# Substitutions in an antibody Fv modelled against a Thalassospira Hpt domain

## Starting design

The starting design was an antibody Fv that had no reliably predicted position on its target, an Hpt domain-containing protein from Thalassospira lucentensis. All structures and outcomes described here were computed, and none was confirmed by experiment.

Target sequence: MGLLDRSRFDEMSSALGKDQFAMLIELLPASYQEERAKILKAIEDKDHETFHRAAHTIKGMAGNMAAEDLAEYARSLETYDGAFDEEVHASIAELDRLNEQTVAAMHAALRG

Starting Fv: VH: EVQLVESGGGLIQPGGSLRLSCAASGLYDWLVLDSWVRQAPGKGLEWVSVILGDFLIFYADSVKGRFTISRDNSKNTLYLQMNSLRAEDTAVYYCARINKKFHSWGQGTLVTVSS VL: DIQMTQSPSSLSASVGDRVTITCQASQDVKNNLNWYQQKPGKAPKLLIYDAKKLQTGVPSRFSGSGSGTDFTFTISSLQPEDIATYYCQQFNVPRQTFGQGTRLEIK

This is the structural model for those sequences.
Amino acid sequence: MGLLDRSRFDEMSSALGKDQFAMLIELLPASYQEERAKILKAIEDKDHETFHRAAHTIKGMAGNMAAEDLAEYARSLETYDGAFDEEVHASIAELDRLNEQTVAAMHAALRG
Amino acid sequence: EVQLVESGGGLIQPGGSLRLSCAASGLYDWLVLDSWVRQAPGKGLEWVSVILGDFLIFYADSVKGRFTISRDNSKNTLYLQMNSLRAEDTAVYYCARINKKFHSWGQGTLVTVSS
Amino acid sequence: DIQMTQSPSSLSASVGDRVTITCQASQDVKNNLNWYQQKPGKAPKLLIYDAKKLQTGVPSRFSGSGSGTDFTFTISSLQPEDIATYYCQQFNVPRQTFGQGTRLEIK
Repeated sequence: MGLLDRSRFDEMSSALGKDQFAMLIELLPASYQEERAKILKAIEDKDHETFHRAAHTIKGMAGNMAAEDLAEYARSLETYDGAFDEEVHASIAELDRLNEQTVAAMHAALRG
Repeated sequence: EVQLVESGGGLIQPGGSLRLSCAASGLYDWLVLDSWVRQAPGKGLEWVSVILGDFLIFYADSVKGRFTISRDNSKNTLYLQMNSLRAEDTAVYYCARINKKFHSWGQGTLVTVSS
Repeated sequence: DIQMTQSPSSLSASVGDRVTITCQASQDVKNNLNWYQQKPGKAPKLLIYDAKKLQTGVPSRFSGSGSGTDFTFTISSLQPEDIATYYCQQFNVPRQTFGQGTRLEIK
């Protein structure tokens, strides 16, 4: 419920180390773009299996970082079996927005 | 206190595959950073791979595409699947489990890649 | 990758001597640096973490200092059991890297 499970996020930061956790967060934009490129290629190729695997990876990364909303949205894409049409492109735009909001929230949470 | 025990090392020909296991004992802590580190004979320590959870995975460039790290949390066991092995992969392989509460290394398992 | 350079590569010292080993990072690693001791045939053992903090059970003759790119590991009074190879390791980024090691021997 929300961009971050704040209790889990703070627990991870404490256990792993604040600087180490911050560095993992700084790598998320590039990791996201890598999977996003696979999603776009999968849409072009009409390849549902690749689409599901890339969405699964985004779900896993988000879940591991306590990003509940992003993980849940990626989960909905992971099980998508419909046509690759304008609606799926709109869903990818929403995924982009949610990822940007999530990364911003993570940086804000590290500050306090 | 966590104890780590590596297994699965041995002699293999170039191009072959091996799977290393690292069994952890003690209390399970889901917030650990599990790593593989290797040391070629007479050489220094080289980081190989790290996993946090199921999906935050990083590899050294020298093994990317050939090695796969994974973890089975129900067995408290870390794995390293090594494919397309080369002579330069010959080393003692250590597993390490780290967070602010734990900093443990296994005893190592030897992998020899030779014709 | 962040390159870690240790100096010296090897050294020989007498029991009771003060021993200093340095480690230089190619990029700022803040205080995210560990020092390890490795004896022949054994796994590495953590001595110093977060650049300066002494791991539980490690004798107080071992210490670390520095931050950013320049780090120093010191043995204030060398003991015979300190014969080992010493490594620095940065963990500022997930792609952790080690220094090449410093072999310490007793004269």

Residues are numbered sequentially along each chain. Binder residues are labelled heavy or light, and all others belong to the target. Each step was made on the current lead, the best design up to that point, and compared with it.

## CDR-H1, CDR-L1, CDR-H2 and CDR-L3

With heavy Trp30→Asp/Leu31→Ile, the binder was expected to bind less tightly. This step traded a large CDR-H1 aromatic for a small acid and moved the branch in its aliphatic neighbour closer to the backbone. Neither design settled on the target, so no contact could explain the decline, and the pair was dropped.

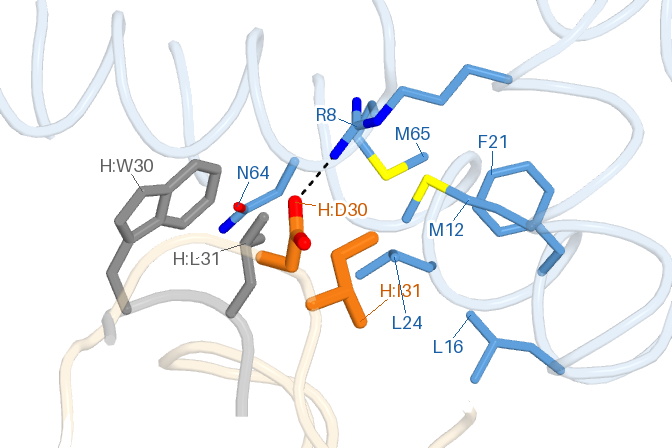
Heavy Trp30→Asp/Leu31→Ile near target Arg8, Met12 and Phe21, with old side chains in gray, new ones in orange and target residues in blue. Dashes in these pictures mark polar contacts in a single prediction; the text goes by what most predictions agree on, which may be fewer bonds.

Light Asn32→Thr sent predicted binding down relative to the current lead. Threonine offers a hydroxyl with less reach than the asparagine amide, but the placement remained too uncertain to link this CDR-L1 change to a target residue. Asparagine was kept.

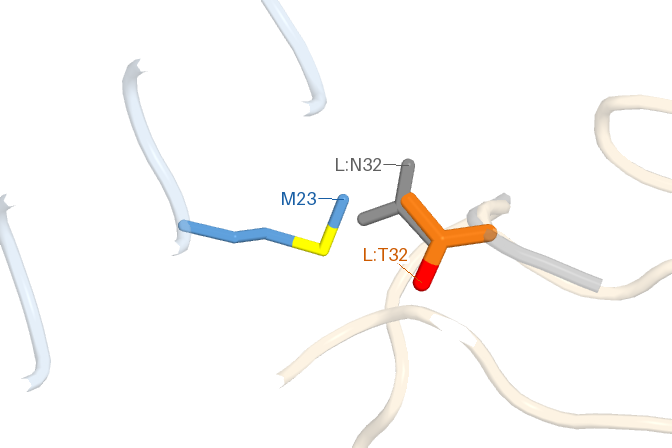
Light Asn32→Thr near target Met23, with the earlier binder superimposed on the new pose.

The heavy Phe55→Lys/Leu56→Thr variant was also predicted to be a weaker binder. Two hydrophobic CDR-H2 side chains became charged or polar, again without a dependable binding mode to interpret. The starting design remained the current lead.

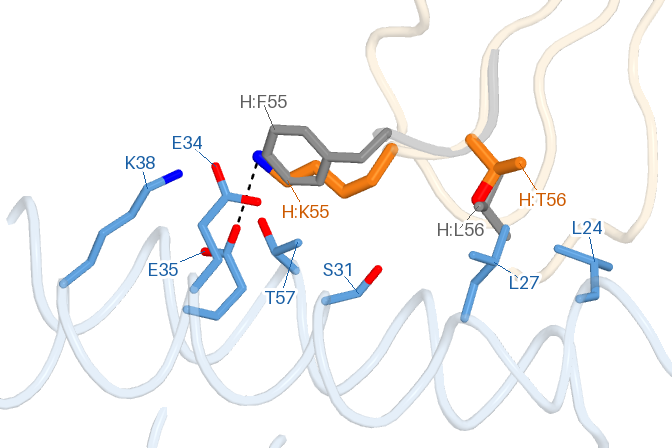
Heavy Phe55→Lys/Leu56→Thr with target Leu24, Leu27, Ser31 and Glu34.

For heavy Phe55→Trp/light Phe91→Trp, predicted affinity improved, and the variant became the current lead. The Fv now adopted a defined pose. Heavy Trp55 rested against Leu24 and Asn64, while light Trp91, in CDR-L3, lay against Gln20 and formed a hydrogen bond to it involving the backbone. The larger rings may have supplied enough surface to anchor both chains, although their separate contributions were not resolved.

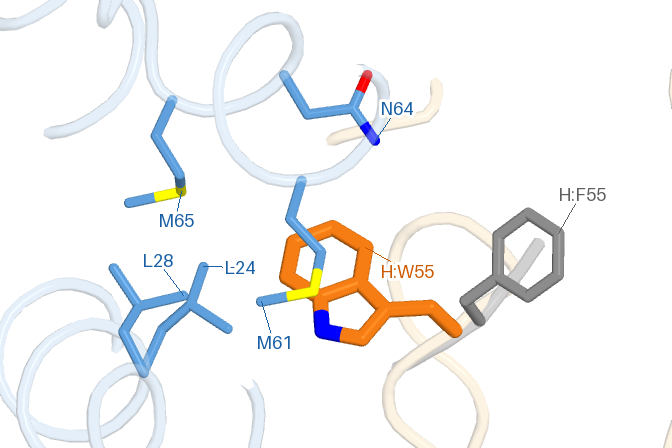
Heavy Phe55→Trp among target Leu24, Leu28, Met61, Asn64 and Met65.

## Loops facing target Ala15 to Leu24

With heavy Leu33→Glu/light Asn92→Asp, the binder was expected to bind far less tightly. Heavy Leu33 had grazed Leu16, and light Asn92 had sat at the edge of Asp19 and Gln20. The variant lost its defined pose and was discarded. One new carboxylate beside a leucine and another near an aspartate could each have been unfavorable, even at such marginal contacts.

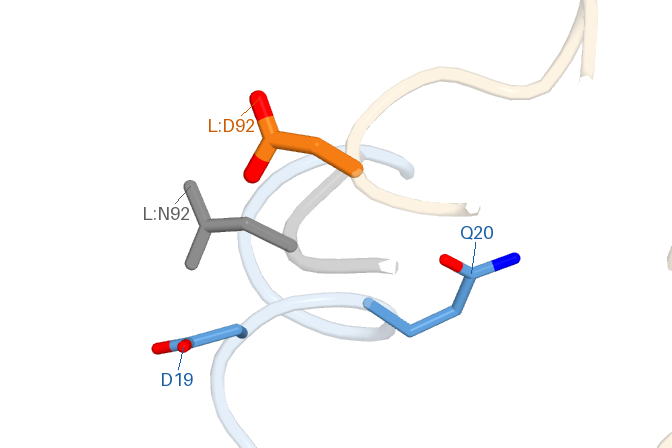
Light Asn92→Asp beside target Asp19 and Gln20.

Light Lys30→Arg/Pro94→Tyr lowered predicted binding and was not retained. Light Lys30 had leaned on Asp19, and light Pro94 on Met23, but the variant could not be placed reliably. Arginine preserved the positive charge, while tyrosine replaced a rigid proline with a larger, hydroxyl-bearing ring. The contacts did not show which was responsible.

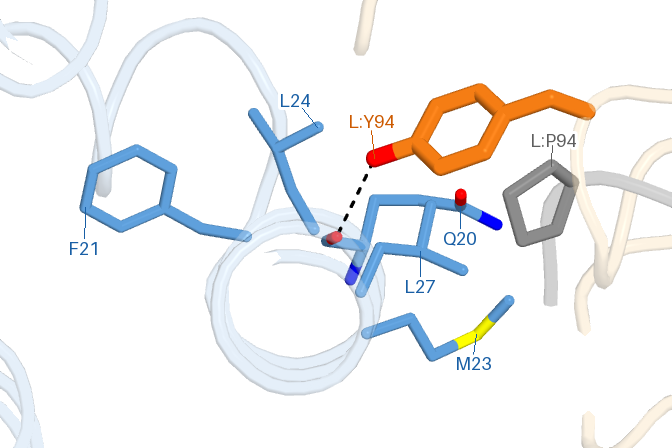
Light Pro94→Tyr with target Gln20, Met23, Leu24 and Leu27.

The heavy Leu52→Arg variant was modelled as a much weaker binder than the current lead. This CDR-H2 leucine had nestled against Leu16 and Leu24, and with arginine the pose became uncertain. A long, charged side chain was probably a poor match for two leucines that offered nothing to compensate its charge. Heavy Leu52 stayed.

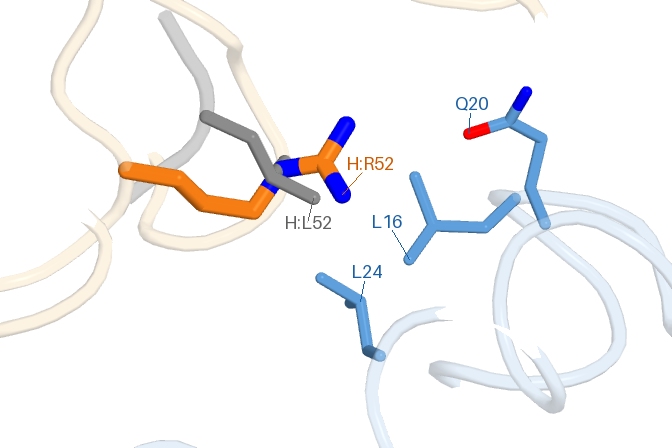
Heavy Leu52→Arg facing target Leu16, Gln20 and Leu24.

Predicted affinity declined with heavy Lys100→Trp, which was set aside. In CDR-H3, the lysine had formed main-chain hydrogen bonds with the backbone of Ala15 and Leu16 and lain across Gly17, in the loop just beyond that helix. No clear pose survived the substitution. Tryptophan has the same backbone groups, so its bulk may have prevented the close approach those bonds required.

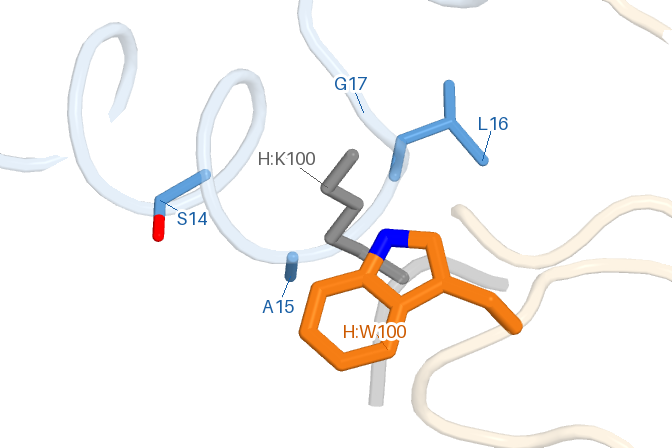
Heavy Lys100→Trp next to target Ser14, Ala15, Leu16 and Gly17.

With heavy Val32→Arg/light Asn32→Arg, the binder was expected to bind less tightly, and the current lead was unchanged. Heavy Val32 had only brushed Leu16, whereas light Asn32 had hydrogen-bonded to Asp19 and Gln20 and sat against the former. The variant had no settled position. Although arginine can pair with aspartate, it may have been too long for the asparagine's place; the charge introduced near Leu16 was another possible cause.

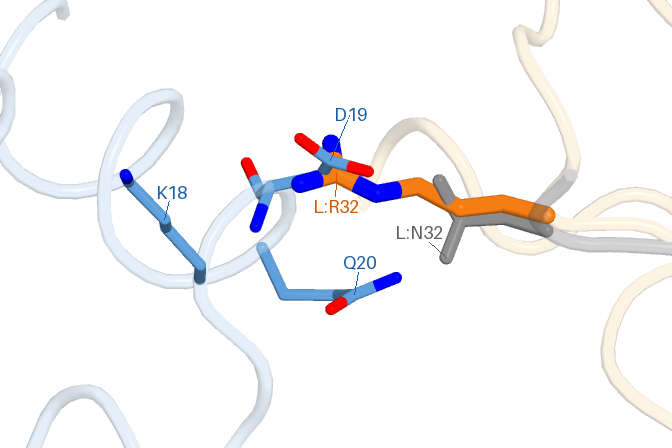
Light Asn32→Arg near target Lys18, Asp19 and Gln20, with the variant superimposed on the earlier pose.

## CDR-L3 and the heavy-chain loops around target Met23 to Leu28

Light Val93→Ile/Pro94→Phe raised predicted binding, and both substitutions were carried forward. The original residues had each rested on Met23. Light Ile93 extended to Leu24 and made a backbone-mediated hydrogen bond with Gln20, while light Phe94 spanned Met23 and Leu27. Light Trp91 also reached Leu16. In exchange, packing was lost between heavy Phe58 and Leu27, heavy Asn99 and Leu16, and light Asn32 and Asp19. Fuller coverage of the hydrophobic helix face plausibly outweighed these losses, though neither substitution could be credited alone.

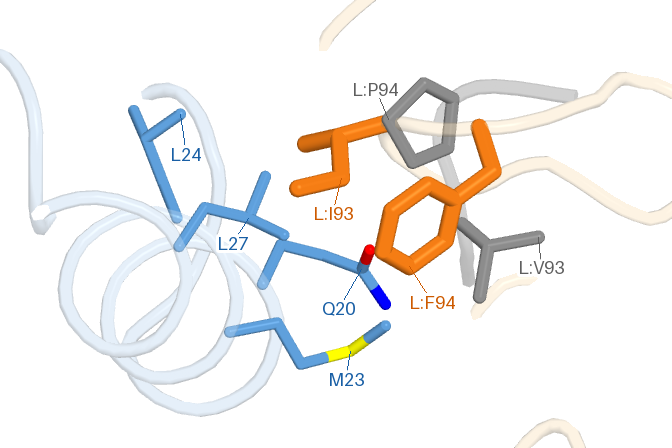
Light Val93→Ile/Pro94→Phe along target Gln20, Met23, Leu24 and Leu27.

The heavy Trp55→Thr/Asn99→Trp variant was predicted to be a weaker binder and was rejected. Heavy Trp55 had been seated against Leu24, Leu28, Met61 and Asn64, whereas threonine only skimmed Thr57, Gly60, Met61 and Asn64. Heavy Asn99 had contacted Ala15, but its replacement found no stable partner. Heavy Lys100 shifted toward Glu11 and Ala15, losing its main-chain bond to Ala15 and its packing on Leu16 and Gly17. Light Trp91 gained a backbone-mediated bond to Gln20. Both the vacated hydrophobic patch and the disturbed CDR-H3 could have contributed to the decline.

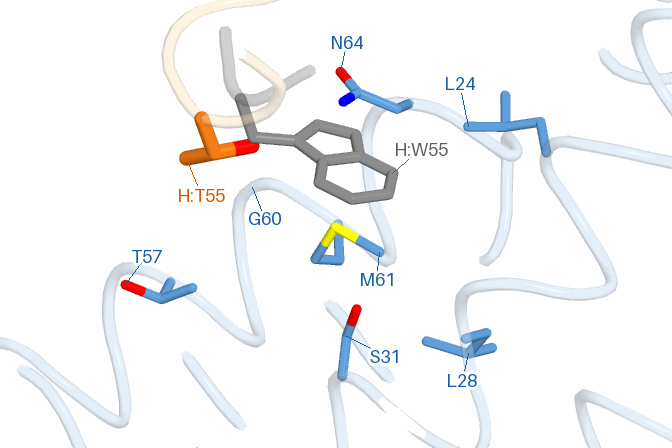
Heavy Trp55→Thr with target Leu24, Leu28, Thr57, Met61 and Asn64.

## CDR-H1, CDR-H2 and CDR-L3 along the helical face

Predicted affinity improved with heavy Trp30→Gly, giving a new current lead. The tryptophan had touched Arg8, Met12 and Asn64, and glycine made no lasting contact, but neighbouring heavy Leu31 now reached Phe21. Removing the ring, or making the backbone more flexible, may have let CDR-H1 settle into a better fit. The earlier aspartate at this position, tried alongside heavy Leu31→Ile in a design without a defined pose, was not a comparable test.

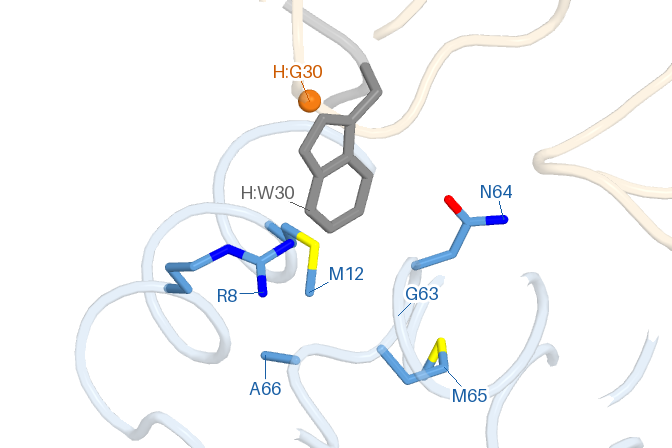
Heavy Trp30→Gly near target Arg8, Met12, Asn64 and Met65.

With heavy Leu56→Val, the binder was expected to bind more tightly, and the substitution was adopted. Leucine had contacted Leu24 and Leu27. Valine kept only Leu27, which adjacent heavy Trp55 now reached as well. The shorter side chain apparently made room for the tryptophan while remaining hydrophobic, unlike the similarly sized threonine tried earlier with heavy Phe55→Lys.

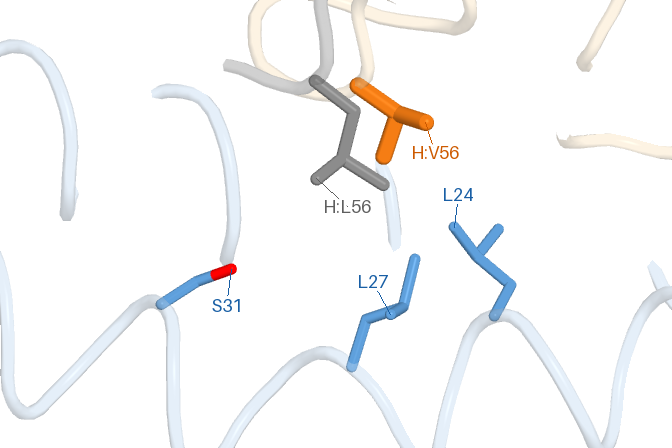
Heavy Leu56→Val beside target Leu24, Leu27 and Ser31.

Heavy Tyr28→His/Leu31→Glu reduced predicted binding and was not kept. The faint contact of heavy Tyr28 with Ala15 disappeared, and heavy Glu31 held on to Met12 but lost Phe21. Elsewhere, heavy Lys100 gained packing on Ala15 and light Asn92 on Met23, while light Lys30 left Asp19 and light Trp91 left Leu16. A carboxylate probably suited the methionine and phenylalanine surface poorly, although the histidine may have shared the cost.

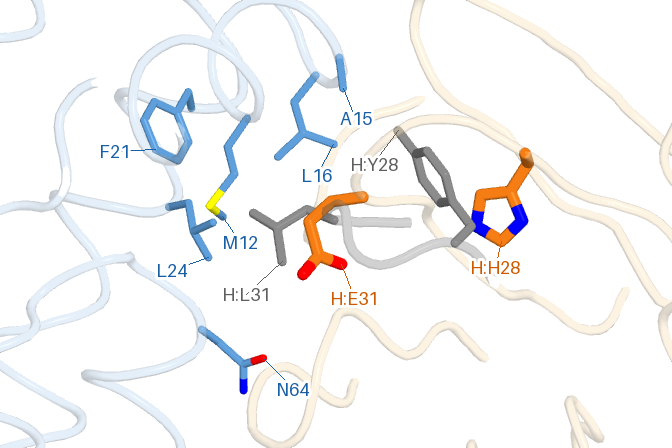
Heavy Tyr28→His/Leu31→Glu with target Met12, Ala15, Leu16 and Phe21.

The light Phe94→His variant was about the same as the current lead in predicted binding, so phenylalanine was retained. It had lain firmly against Met23 and Leu27, which histidine touched only lightly. Close packing here therefore seemed dispensable, hinting that the earlier CDR-L3 gain owed more to light Ile93 or to the removal of proline.

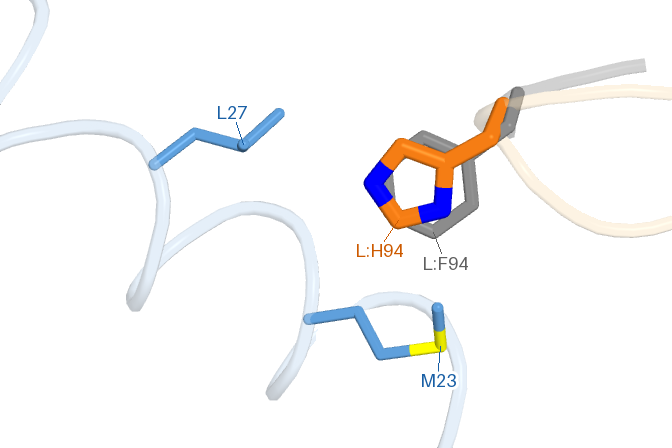
Light Phe94→His beside target Met23 and Leu27.

## The resulting interface

The best design carried heavy Trp30→Gly/Phe55→Trp/Leu56→Val and light Phe91→Trp/Val93→Ile/Pro94→Phe. It was predicted to bind far better than the starting Fv, with a confidently modelled interface.

Final Fv: VH: EVQLVESGGGLIQPGGSLRLSCAASGLYDGLVLDSWVRQAPGKGLEWVSVILGDWVIFYADSVKGRFTISRDNSKNTLYLQMNSLRAEDTAVYYCARINKKFHSWGQGTLVTVSS VL: DIQMTQSPSSLSASVGDRVTITCQASQDVKNNLNWYQQKPGKAPKLLIYDAKKLQTGVPSRFSGSGSGTDFTFTISSLQPEDIATYYCQQWNIFRQTFGQGTRLEIK

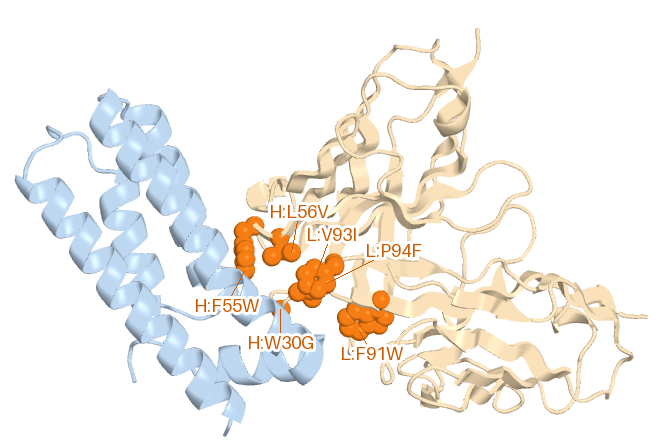
The final complex, with the target in pale blue, the binder in pale orange and side chains that differ from the start as orange spheres.

The predictions favored hydrophobic coverage of a largely helical site. A large aromatic suited heavy position 55, where tryptophan contacted Leu24, Leu27, Leu28, Ser31, Met61 and Met65. Aliphatic residues surrounded it: heavy Val56 on Leu27, heavy Leu52 on Leu24, and heavy Leu31 on Met12 and Phe21. Glycine was preferred to tryptophan at heavy position 30. Light Trp91 and Ile93 covered Leu16 and Gln20, with the isoleucine also reaching Met23 and Leu24, while light position 94 accepted either phenylalanine or histidine.

Polar residues held the margins. Heavy Asp54 hydrogen-bonded to Asn64, heavy Lys101 to Ser14, and light Asn32 to Asp19, which light Lys30 also contacted. Heavy Asn99 rested on Ala15, and heavy Lys100 bonded to that residue backbone to backbone.

The clearest things to avoid in the models were arginine at heavy position 52, tryptophan at heavy position 100 and threonine in place of light Asn32. Less certainly, because the substitutions came in pairs, the predictions disfavored a small or charged residue at heavy position 55, new charges facing Met12, Leu16 or Phe21, and an acid beside Asp19.